Student: The target is large ribosomal subunit protein uL10 from Psychrobacter arcticus: MALTLEQKQQVVAEVSEVAANAYSAVAAEYHGIGVAKLTKLREQAREKGVVLKVVKNTLAKRAFEGTKFESMSDRMTGPLLLAFSMEDLGSAARVVFDFSKDNKALETKLVSVGGVVYGPEELERVSKLPTRDEAISILMATMNAPVTKLVQTMNAVPGKLVRTVAAIKDAKEAA

The starting binder is a nanobody, numbered sequentially along its chain: QVQLQESGGGLVQAGGSLRLSCAASGNIYYYYIMGWYRQAPGKEREFVAAILYEGITKYADSVKGRFTISRDNAKNTVYLQMNSLKPEDTAVYYCASLLLGYWGQGTQVTVSS

Co-folded model of the target and the binder:
């Protein structure tokens, strides 16, 4: 059943509000993702502060007008799931990247960061950016470190390694 | 290629203000954690302020309340607004990408009494 004009206007307003507050977005094609798997993806997204939207591209393009995601509009084709990072830069990419490992029905097409649109090859790189808590931890460490140690730490620390250190800290605090 | 370019330094009298800018080139997501450091003659480079992409900020105690770090992610630019400047603030100020470990060339700030 097609949406009424009023329903379309509400969808545009909802997506526009999400887009106005998001740090990045991932657009992915989906093919026959069952209700159970989609529910699991939404749960994983919720845990990481990621908003998922499945809307027609014409409505999404209108919602992106005047936002940092407007540049995505001319590259949006086919049926797309939109994932928005609401808390940090990398969370949407991380959710989509991790889910796609076990679910080939979800195929990334676009990654938007800082108003610049990238292809699917950037998904993994953006997924490795530190989380908000990891970034705060890095910042606290750099505030007190000698400049020489700071350079070595920053150059040597991939996102996976940073998250491993944070996980060890959390485990110790929980014990 | 990642490049950081500082600007806005100069000579100012005590109590005055300056605004430093740091223009970044390259992919913006590499500038997730940006900061300012300074180095006075004969001293080690010290932390001044930092800002995350999401806008969370931290300051050294010596500048808190006087300096404000901000960023314009659309322009890939980080700013340091320096108010109520003191002669002790005289230094070369460096912009840094803290996640990548890149430094700018620095800009001189001189505060005369």
């Amino acid at each position: 059943m097609a949406l009424t004009l009023e329903q379309k206007q509400q969808v545009v307003a909802e997506v526009s509000e999400v887009a106005a507050n998001a740090y990045s977005a991932v657009a992915a094609e989906y093919h026959g993702i069952g209700v159970a798997k989609l529910t699991k993806l939404r749960e994983q997204a919720r845990e990481k502060g990621v908003v998922l939207k499945v809307v027609k591209n014409t409505l999404a393009k209108r919602a992106f007008e005047g936002t940092k995601f407007e540049s995505m509009s001319d590259r949006m084709t086919g049926p797309l799931l939109l994932a928005f990072s609401m808390e940090d830069l990398g969370s949407a990419a991380r959710v989509v990247f991790d889910f796609s490992k076990d679910n080939k029905a979800l195929e990334t097409k676009l990654v938007s960061v800082g108003g610049v649109v990238y292809g699917p090859e950037e998904l993994e790189r953006v997924s490795k950016l530190p989380t908000r808590d990891e970034a705060i931890s890095i910042l606290m460490a750099t505030m007190n470190a000698p400049v020489t140690k700071l350079v070595q730490t920053m150059n040597a620390v991939p996102g996976k390694l940073v998250r491993t250190v944070a996980a060890i800290k959390d485990a110790k605090e929980a014990a | 290629q990642v490049q950081l370019q500082e600007s806005g330094g100069g000579l100012v009298q005590a109590g005055g203000s300056l605004r430093l800018s740091c223009a970044a080139s390259g992919n913006i997501y590499y500038y997730y954690i940006m900061g300012w450091y300074r180095q006075a003659p004969g001293k080690e480079r010290e932390f001044v302020a930092a800002i995350l992409y999401e806008g969370i900020t931290k300051y050294a105690d010596s500048v808190k309340g006087r300096f404000t770090i901000s960023r314009d992610n659309a322009k890939n630019t980080v700013y340091l607004q320096m108010n109520s400047l003191k002669p002790e603030d005289t230094a070369v100020y460096y912009c840094a990408s803290l996640l990548l470990g890149y430094w700018g060339q620095g800009t001189q700030v001189t505060v005369s009494s």

How does it sit?

Tutor: Every structure and effect on binding here comes from computation rather than experiment. The binder's CDR1 loop lies against target Val113, Tyr118 and the stretch from Glu122 to Pro130. CDR2 meets target Tyr23, Leu89 and the helix carrying Arg132 and Leu139, while CDR3 touches target Pro130. The framework covers target Met143, Val147 and Leu150.

Student: What does Tyr32→His + Glu54→Asp do in the binder?

Tutor: The pair is expected to enhance affinity and becomes the working design. In CDR1, His32 keeps tyrosine's contacts with target Leu89 and Pro130, adds Leu129 and hydrogen-bonds to the Pro130 backbone. In CDR2, the shorter Asp54 trades hydrogen bonds to target Tyr23 and Leu89 for a salt bridge with Arg132. Either could help, and the binder also repositions.

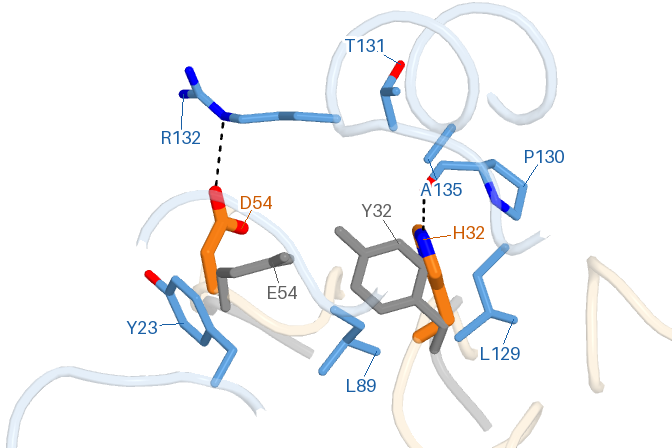
Tyr32→His + Glu54→Asp, with old side chains gray, new ones orange, and target residues including Tyr23, Pro130 and Arg132 blue. These views use one predicted model apiece and draw its polar contacts as dashes; a bond that most other predictions lack is treated as absent in the text.

Student: And Ser97→Arg in CDR3?

Tutor: It is predicted to destabilize the complex, so serine stays. Serine has no lasting target contact, whereas arginine brings positive charge near target Arg125, suggesting repulsion.

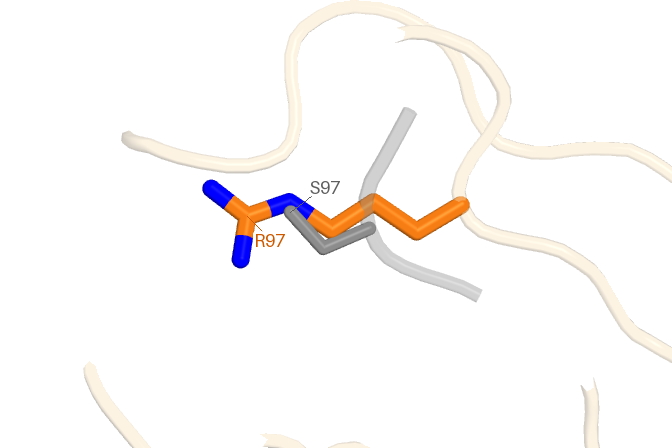
Ser97→Arg, with no target residue near enough to draw.

Student: What about Lys58→Arg + Gly101→Trp?

Tutor: This candidate is predicted to stabilize the complex, and both replacements carry forward. In CDR3, glycine's backbone hydrogen bond with target Val151 gives way to a broad ring against Thr142, Val147, Leu150, Val151, Met154 and Leu161. Binder Arg58 meets target Leu139 as lysine does. Covering that largely hydrophobic patch plausibly helps, though neither replacement is tested alone.

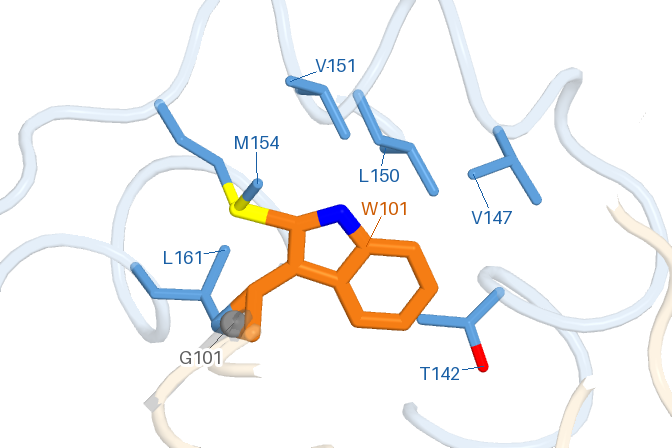
Gly101→Trp with target Val147, Leu150, Val151 and Met154.

Student: How does Ile28→Val + Tyr53→Pro + Leu99→His + Leu100→Ile fare?

Tutor: It is expected to reduce affinity sharply and is dropped. Binder Tyr53 spans target Tyr23, Asp88, Leu89 and Arg132 and hydrogen-bonds to the Glu87 backbone; proline retains only Leu89. Binder positions 28 and 100 also lose contact, although His99 adds target Leu129. The missing ring is one likely cost.

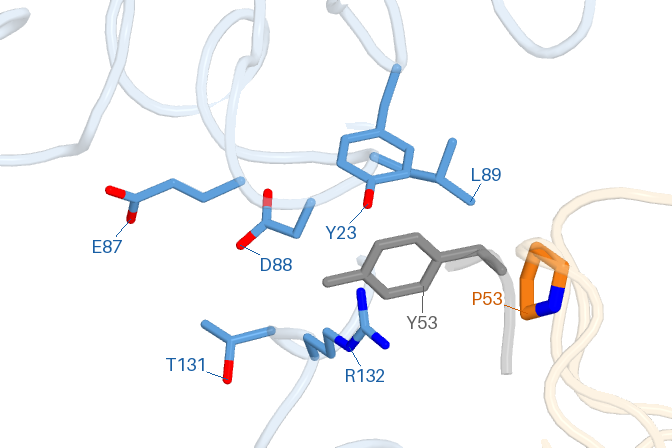
Tyr53→Pro with target Tyr23, Asp88, Leu89 and Arg132.

Student: And Tyr31→Phe + Arg58→Lys + Leu99→Ile + Trp101→Gly?

Tutor: These are predicted to destabilize the complex greatly, so the working design stands. Glycine gives up tryptophan's hydrophobic patch, merely grazing target Met154, and binder position 31 loses target Val113 and Gly114. The other replacements keep their partners, which points tentatively to those two losses.

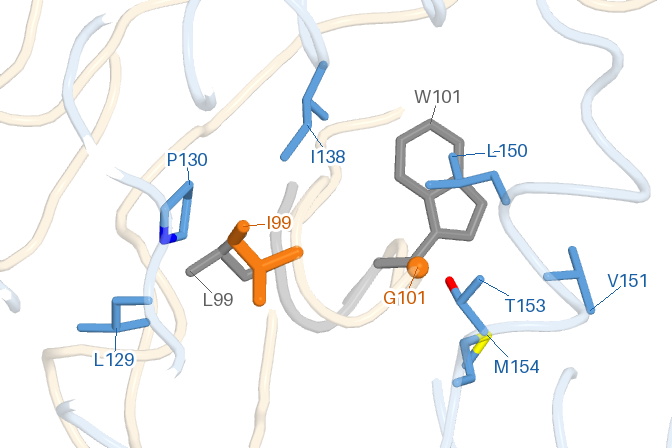
Trp101→Gly + Leu99→Ile with target Pro130, Leu150, Val151 and Met154.

Student: What happens with Asn27→Phe + Arg58→Met?

Tutor: The pair is expected to reduce affinity and is set aside. Phenylalanine newly reaches target Tyr118, Arg125 and Val126, and methionine adds Met140 and Met143. However, binder His32 and Tyr53 lose their hydrogen bonds to the target backbone, which may outweigh the extra packing.

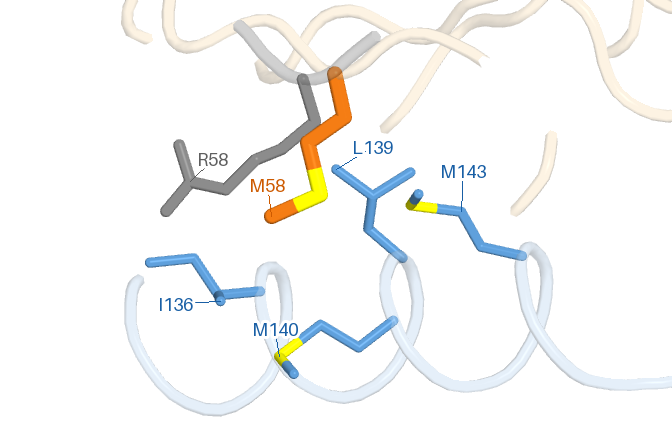
Arg58→Met with target Leu139, Met140 and Met143.

Student: And Asp54→Val + Ile56→Ser in CDR2?

Tutor: They are predicted to destabilize the complex, and neither is kept. Valine touches target Arg132 but cannot form aspartate's salt bridge. Serine hydrogen-bonds to that arginine, which isoleucine only brushes, yet this apparently fails to compensate as the binder moves.

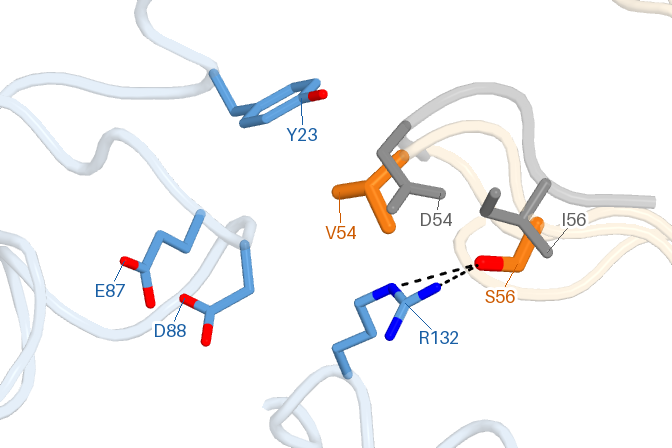
Asp54→Val + Ile56→Ser with target Tyr23, Asp88 and Arg132.

Student: What about Tyr29→Phe + Tyr31→Leu + Asp54→Gly + Leu98→Ala?

Tutor: This candidate is expected to reduce affinity greatly and is discarded. Phenylalanine gains target Tyr118, Arg125 and Val126, but glycine removes the salt bridge, binder position 31 disengages, and alanine loses leucine's faint helix contacts. With the binder also shifting, no single cause stands out.

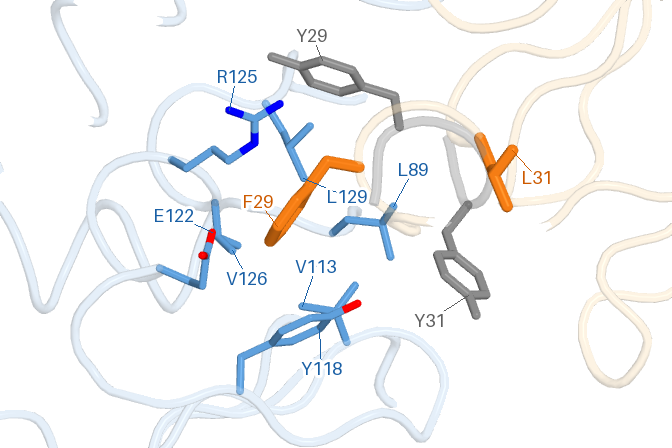
Tyr29→Phe + Tyr31→Leu with target Val113, Tyr118, Arg125 and Leu129.

Student: What does Tyr31→Ser do?

Tutor: It is predicted to destabilize the complex, so tyrosine remains. The ring rests against target Val113 and Gly114, and small, polar serine seems unable to hold that contact.

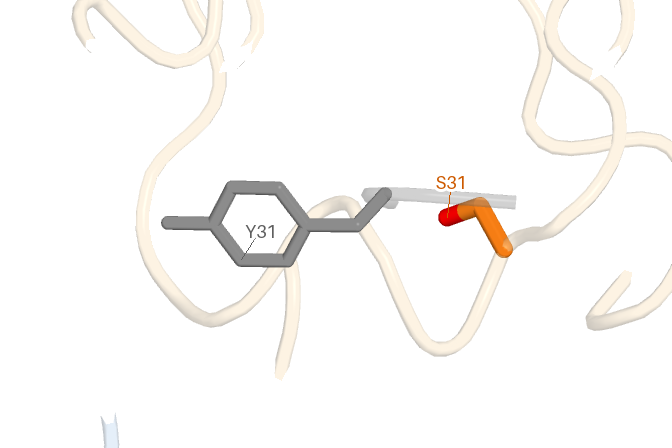
Tyr31→Ser, with no target residue near enough to draw.

Student: And Tyr31→Leu?

Tutor: Predicted affinity is essentially unchanged, and the working design keeps tyrosine. Leucine still reaches target Val113, suggesting that an aromatic ring is optional here.

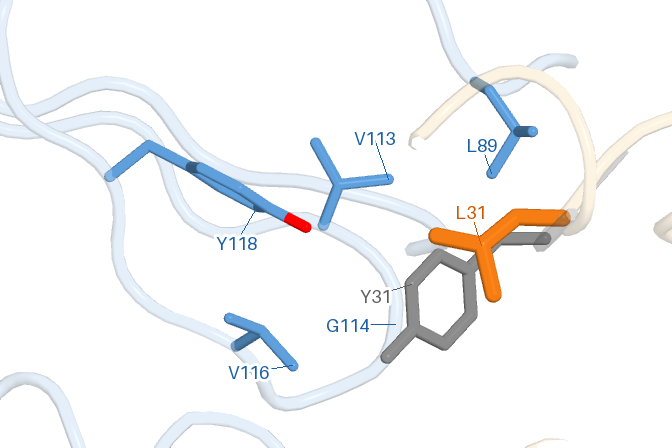
Tyr31→Leu with target Val113, Gly114 and Val116.

Student: How about Asp54→Glu + Leu99→Met?

Tutor: Together they are expected to reduce affinity and are left behind. Methionine keeps target Pro130 and adds Leu161. Glutamate preserves the charge but hydrogen-bonds to the target's Leu89 backbone instead of pairing with Arg132, so the acid's length may matter. Binder Tyr31 also loses its contacts.

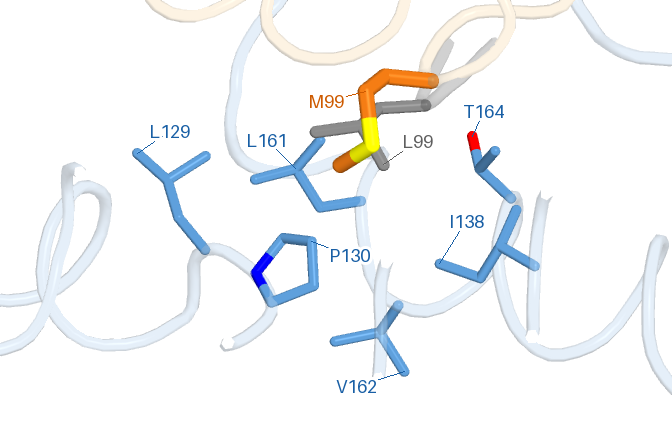
Leu99→Met with target Leu129, Pro130 and Leu161.

Student: And Ile33→Leu in CDR1?

Tutor: This replacement is expected to enhance affinity and joins the working design. Isoleucine only skims target Ala135 and Leu139, whereas leucine settles against Ile138 and Leu139. The two are the same size, so leucine's later branching probably fits this hydrophobic helix face better.

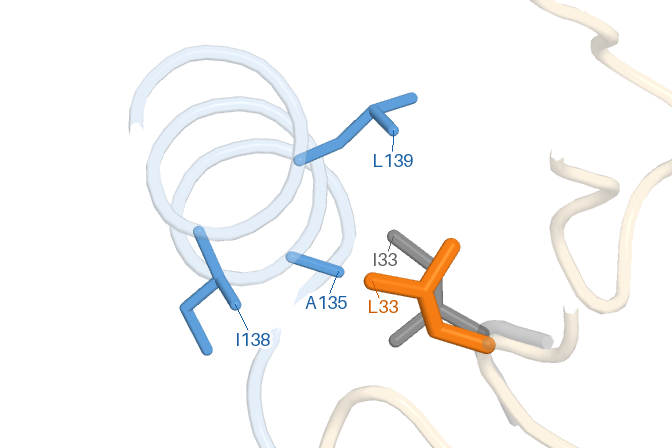
Ile33→Leu with target Ala135, Ile138 and Leu139.

Student: What about Ile28→Leu + Tyr29→Phe + Asp54→Phe + Leu98→Gly?

Tutor: The set is predicted to destabilize the complex severely and is not adopted. Binder position 28 lets go of target Tyr118, Arg125 and Val126, which the binder's Phe29 now covers. Binder Phe54 touches target Arg132 without a salt bridge, and glycine loses leucine's light contacts. Any of these could contribute.

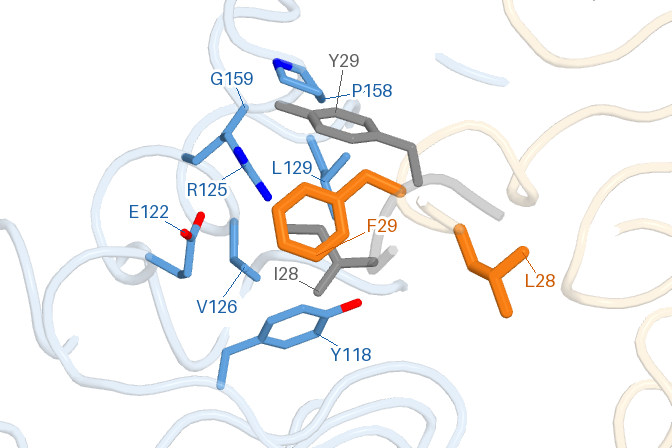
Tyr29→Phe + Ile28→Leu with target Tyr118, Arg125 and Val126.

Student: And Gly26→Thr + Ile28→Glu + Tyr31→Ile + Ile56→Tyr?

Tutor: They are expected to reduce affinity, so nothing carries forward. Threonine loses glycine's backbone hydrogen bond to target Tyr118, glutamate leaves isoleucine's patch for target Gly114, and binder position 31 disengages. The new tyrosine reaches target Ile136, seemingly too little to offset a rearranged CDR1.

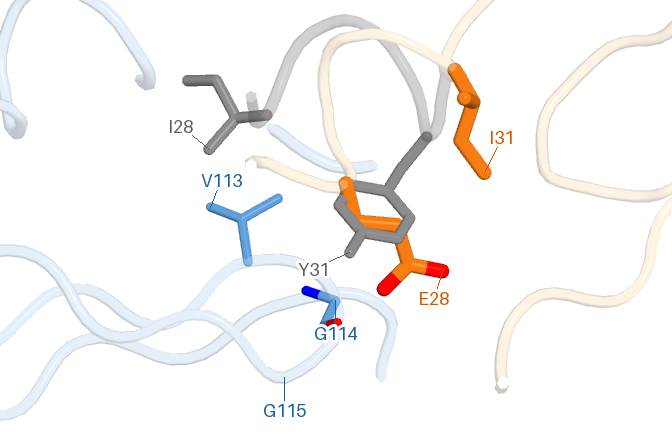
Ile28→Glu + Tyr31→Ile with target Val113, Gly114 and Gly115.

Student: How does Ile28→Val + Tyr53→Phe + Ile56→Leu + Leu99→Ile fare?

Tutor: This candidate is predicted to stabilize the complex and becomes the working design. Valine keeps target Tyr118 and Val126, exchanging Arg125 for Val113. Phenylalanine preserves tyrosine's packing without the hydrogen bond to target Glu87, suggesting the hydroxyl is dispensable. Leucine finds target Ile136, and isoleucine maintains Pro130. The credit belongs to the group.

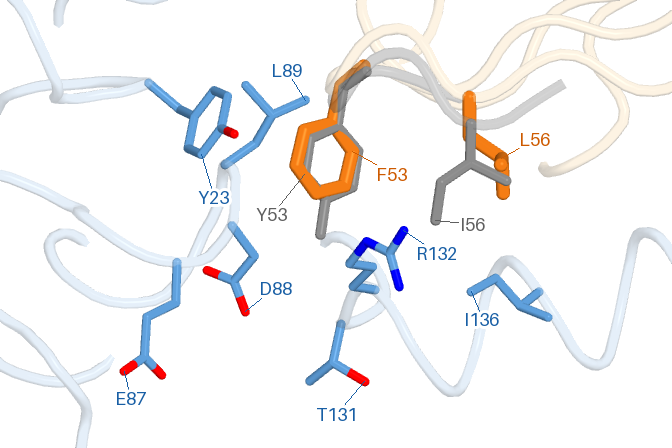
Tyr53→Phe + Ile56→Leu with target Tyr23, Leu89, Arg132 and Ile136.

Student: What happens with Tyr31→Arg + Leu52→Phe?

Tutor: The pair is expected to reduce affinity sharply and is dropped. Arginine keeps target Val113 and Gly114, adding a hydrogen bond to the latter's backbone. In CDR2, phenylalanine turns light helix contact into packing against target Ala135, Ile136 and Leu139. Binder Leu56 loses target Ile136, but the contacts hardly explain so large a decline.

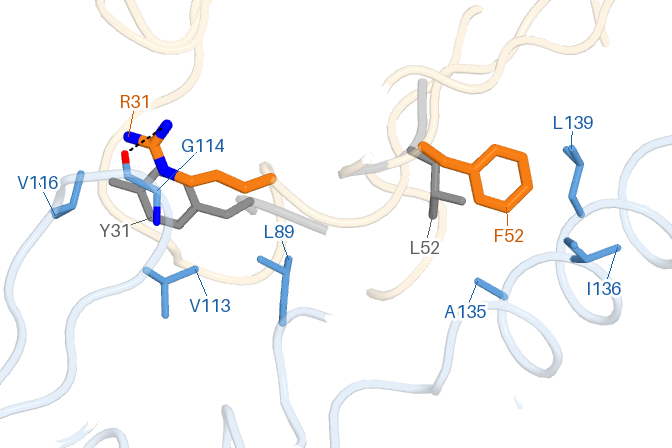
Tyr31→Arg + Leu52→Phe with target Val113, Gly114, Ile136 and Leu139.

Student: And Phe53→Leu?

Tutor: It is predicted to destabilize the complex greatly, so phenylalanine stays. Leucine keeps target Leu89 but loses Tyr23, Asp88 and Arg132, and the binder shifts. Hydrophobicity alone appears insufficient where a broad, flat ring can span the site.

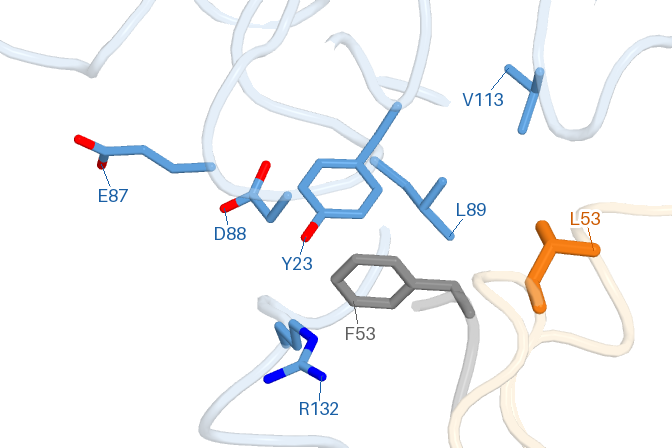
Phe53→Leu with target Tyr23, Asp88, Leu89 and Arg132.

Student: What about Tyr29→Phe + Leu100→Tyr?

Tutor: These are expected to reduce affinity greatly and are not kept. Phenylalanine adds target Val113, Tyr118, Glu122 and Val126. Binder position 100, previously disengaged, meets target Leu129 and hydrogen-bonds through its backbone to Thr164. But binder Gly26, Val28 and Tyr31 each lose a contact, so the gains may come at the expense of CDR1's seating.

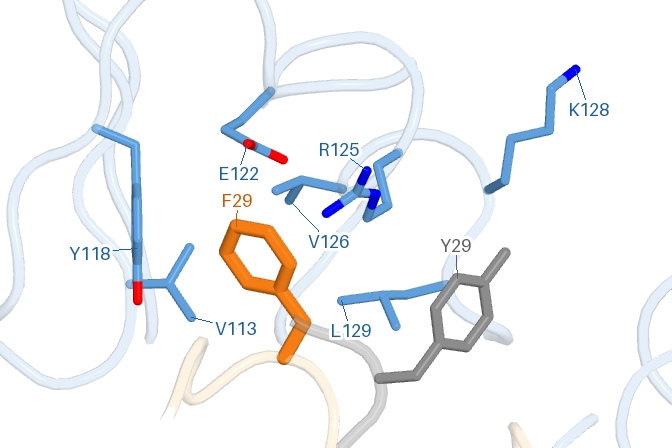
Tyr29→Phe with target Tyr118, Glu122, Arg125 and Leu129.

Student: Which design comes out best overall?

Tutor: The one carrying Ile28→Val + Tyr32→His + Ile33→Leu + Tyr53→Phe + Glu54→Asp + Ile56→Leu + Lys58→Arg + Leu99→Ile + Gly101→Trp, which together are expected to enhance affinity greatly over the start.

Its sequence is: QVQLQESGGGLVQAGGSLRLSCAASGNVYYYHLMGWYRQAPGKEREFVAAILFDGLTRYADSVKGRFTISRDNAKNTVYLQMNSLKPEDTAVYYCASLILWYWGQGTQVTVSS

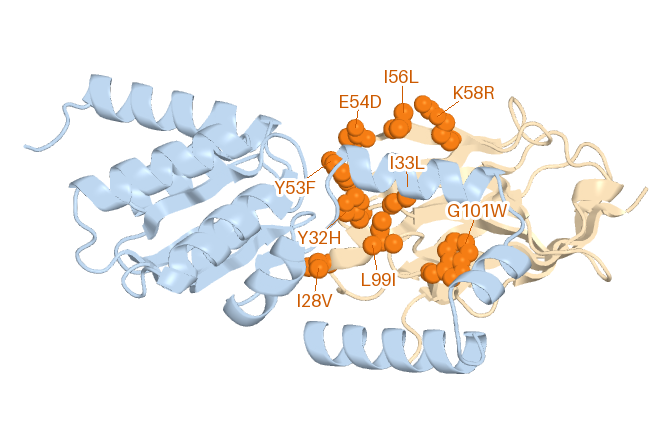
The whole final complex, with the target pale blue, the binder pale orange and side chains that differ from the start as orange spheres.

Student: So what does this target want from a binder?

Tutor: The predictions favor well-shaped hydrophobic contacts with a few polar anchors. Single replacements give the clearest evidence: an aromatic ring at binder position 53 against target Tyr23, Leu89 and Arg132, leucine at 33 against target Leu139, and tyrosine or leucine at 31 against target Val113.

Grouped replacements support, less directly, binder Trp101 on the target's Val147, Leu150 and Val151, binder His32 bonded to the target's Pro130 backbone, and binder Asp54 paired with target Arg132. Aliphatic side chains at binder positions 28, 56 and 99 add packing against target Tyr118, Ile136 and Pro130, respectively.

In the binder, the predictions disfavor arginine at 97, serine at 31 and losing the ring at 53. Every candidate that removes Asp54 or introduces Phe29 also fares worse, though always alongside other replacements. Extra contacts deserve caution when they displace existing ones.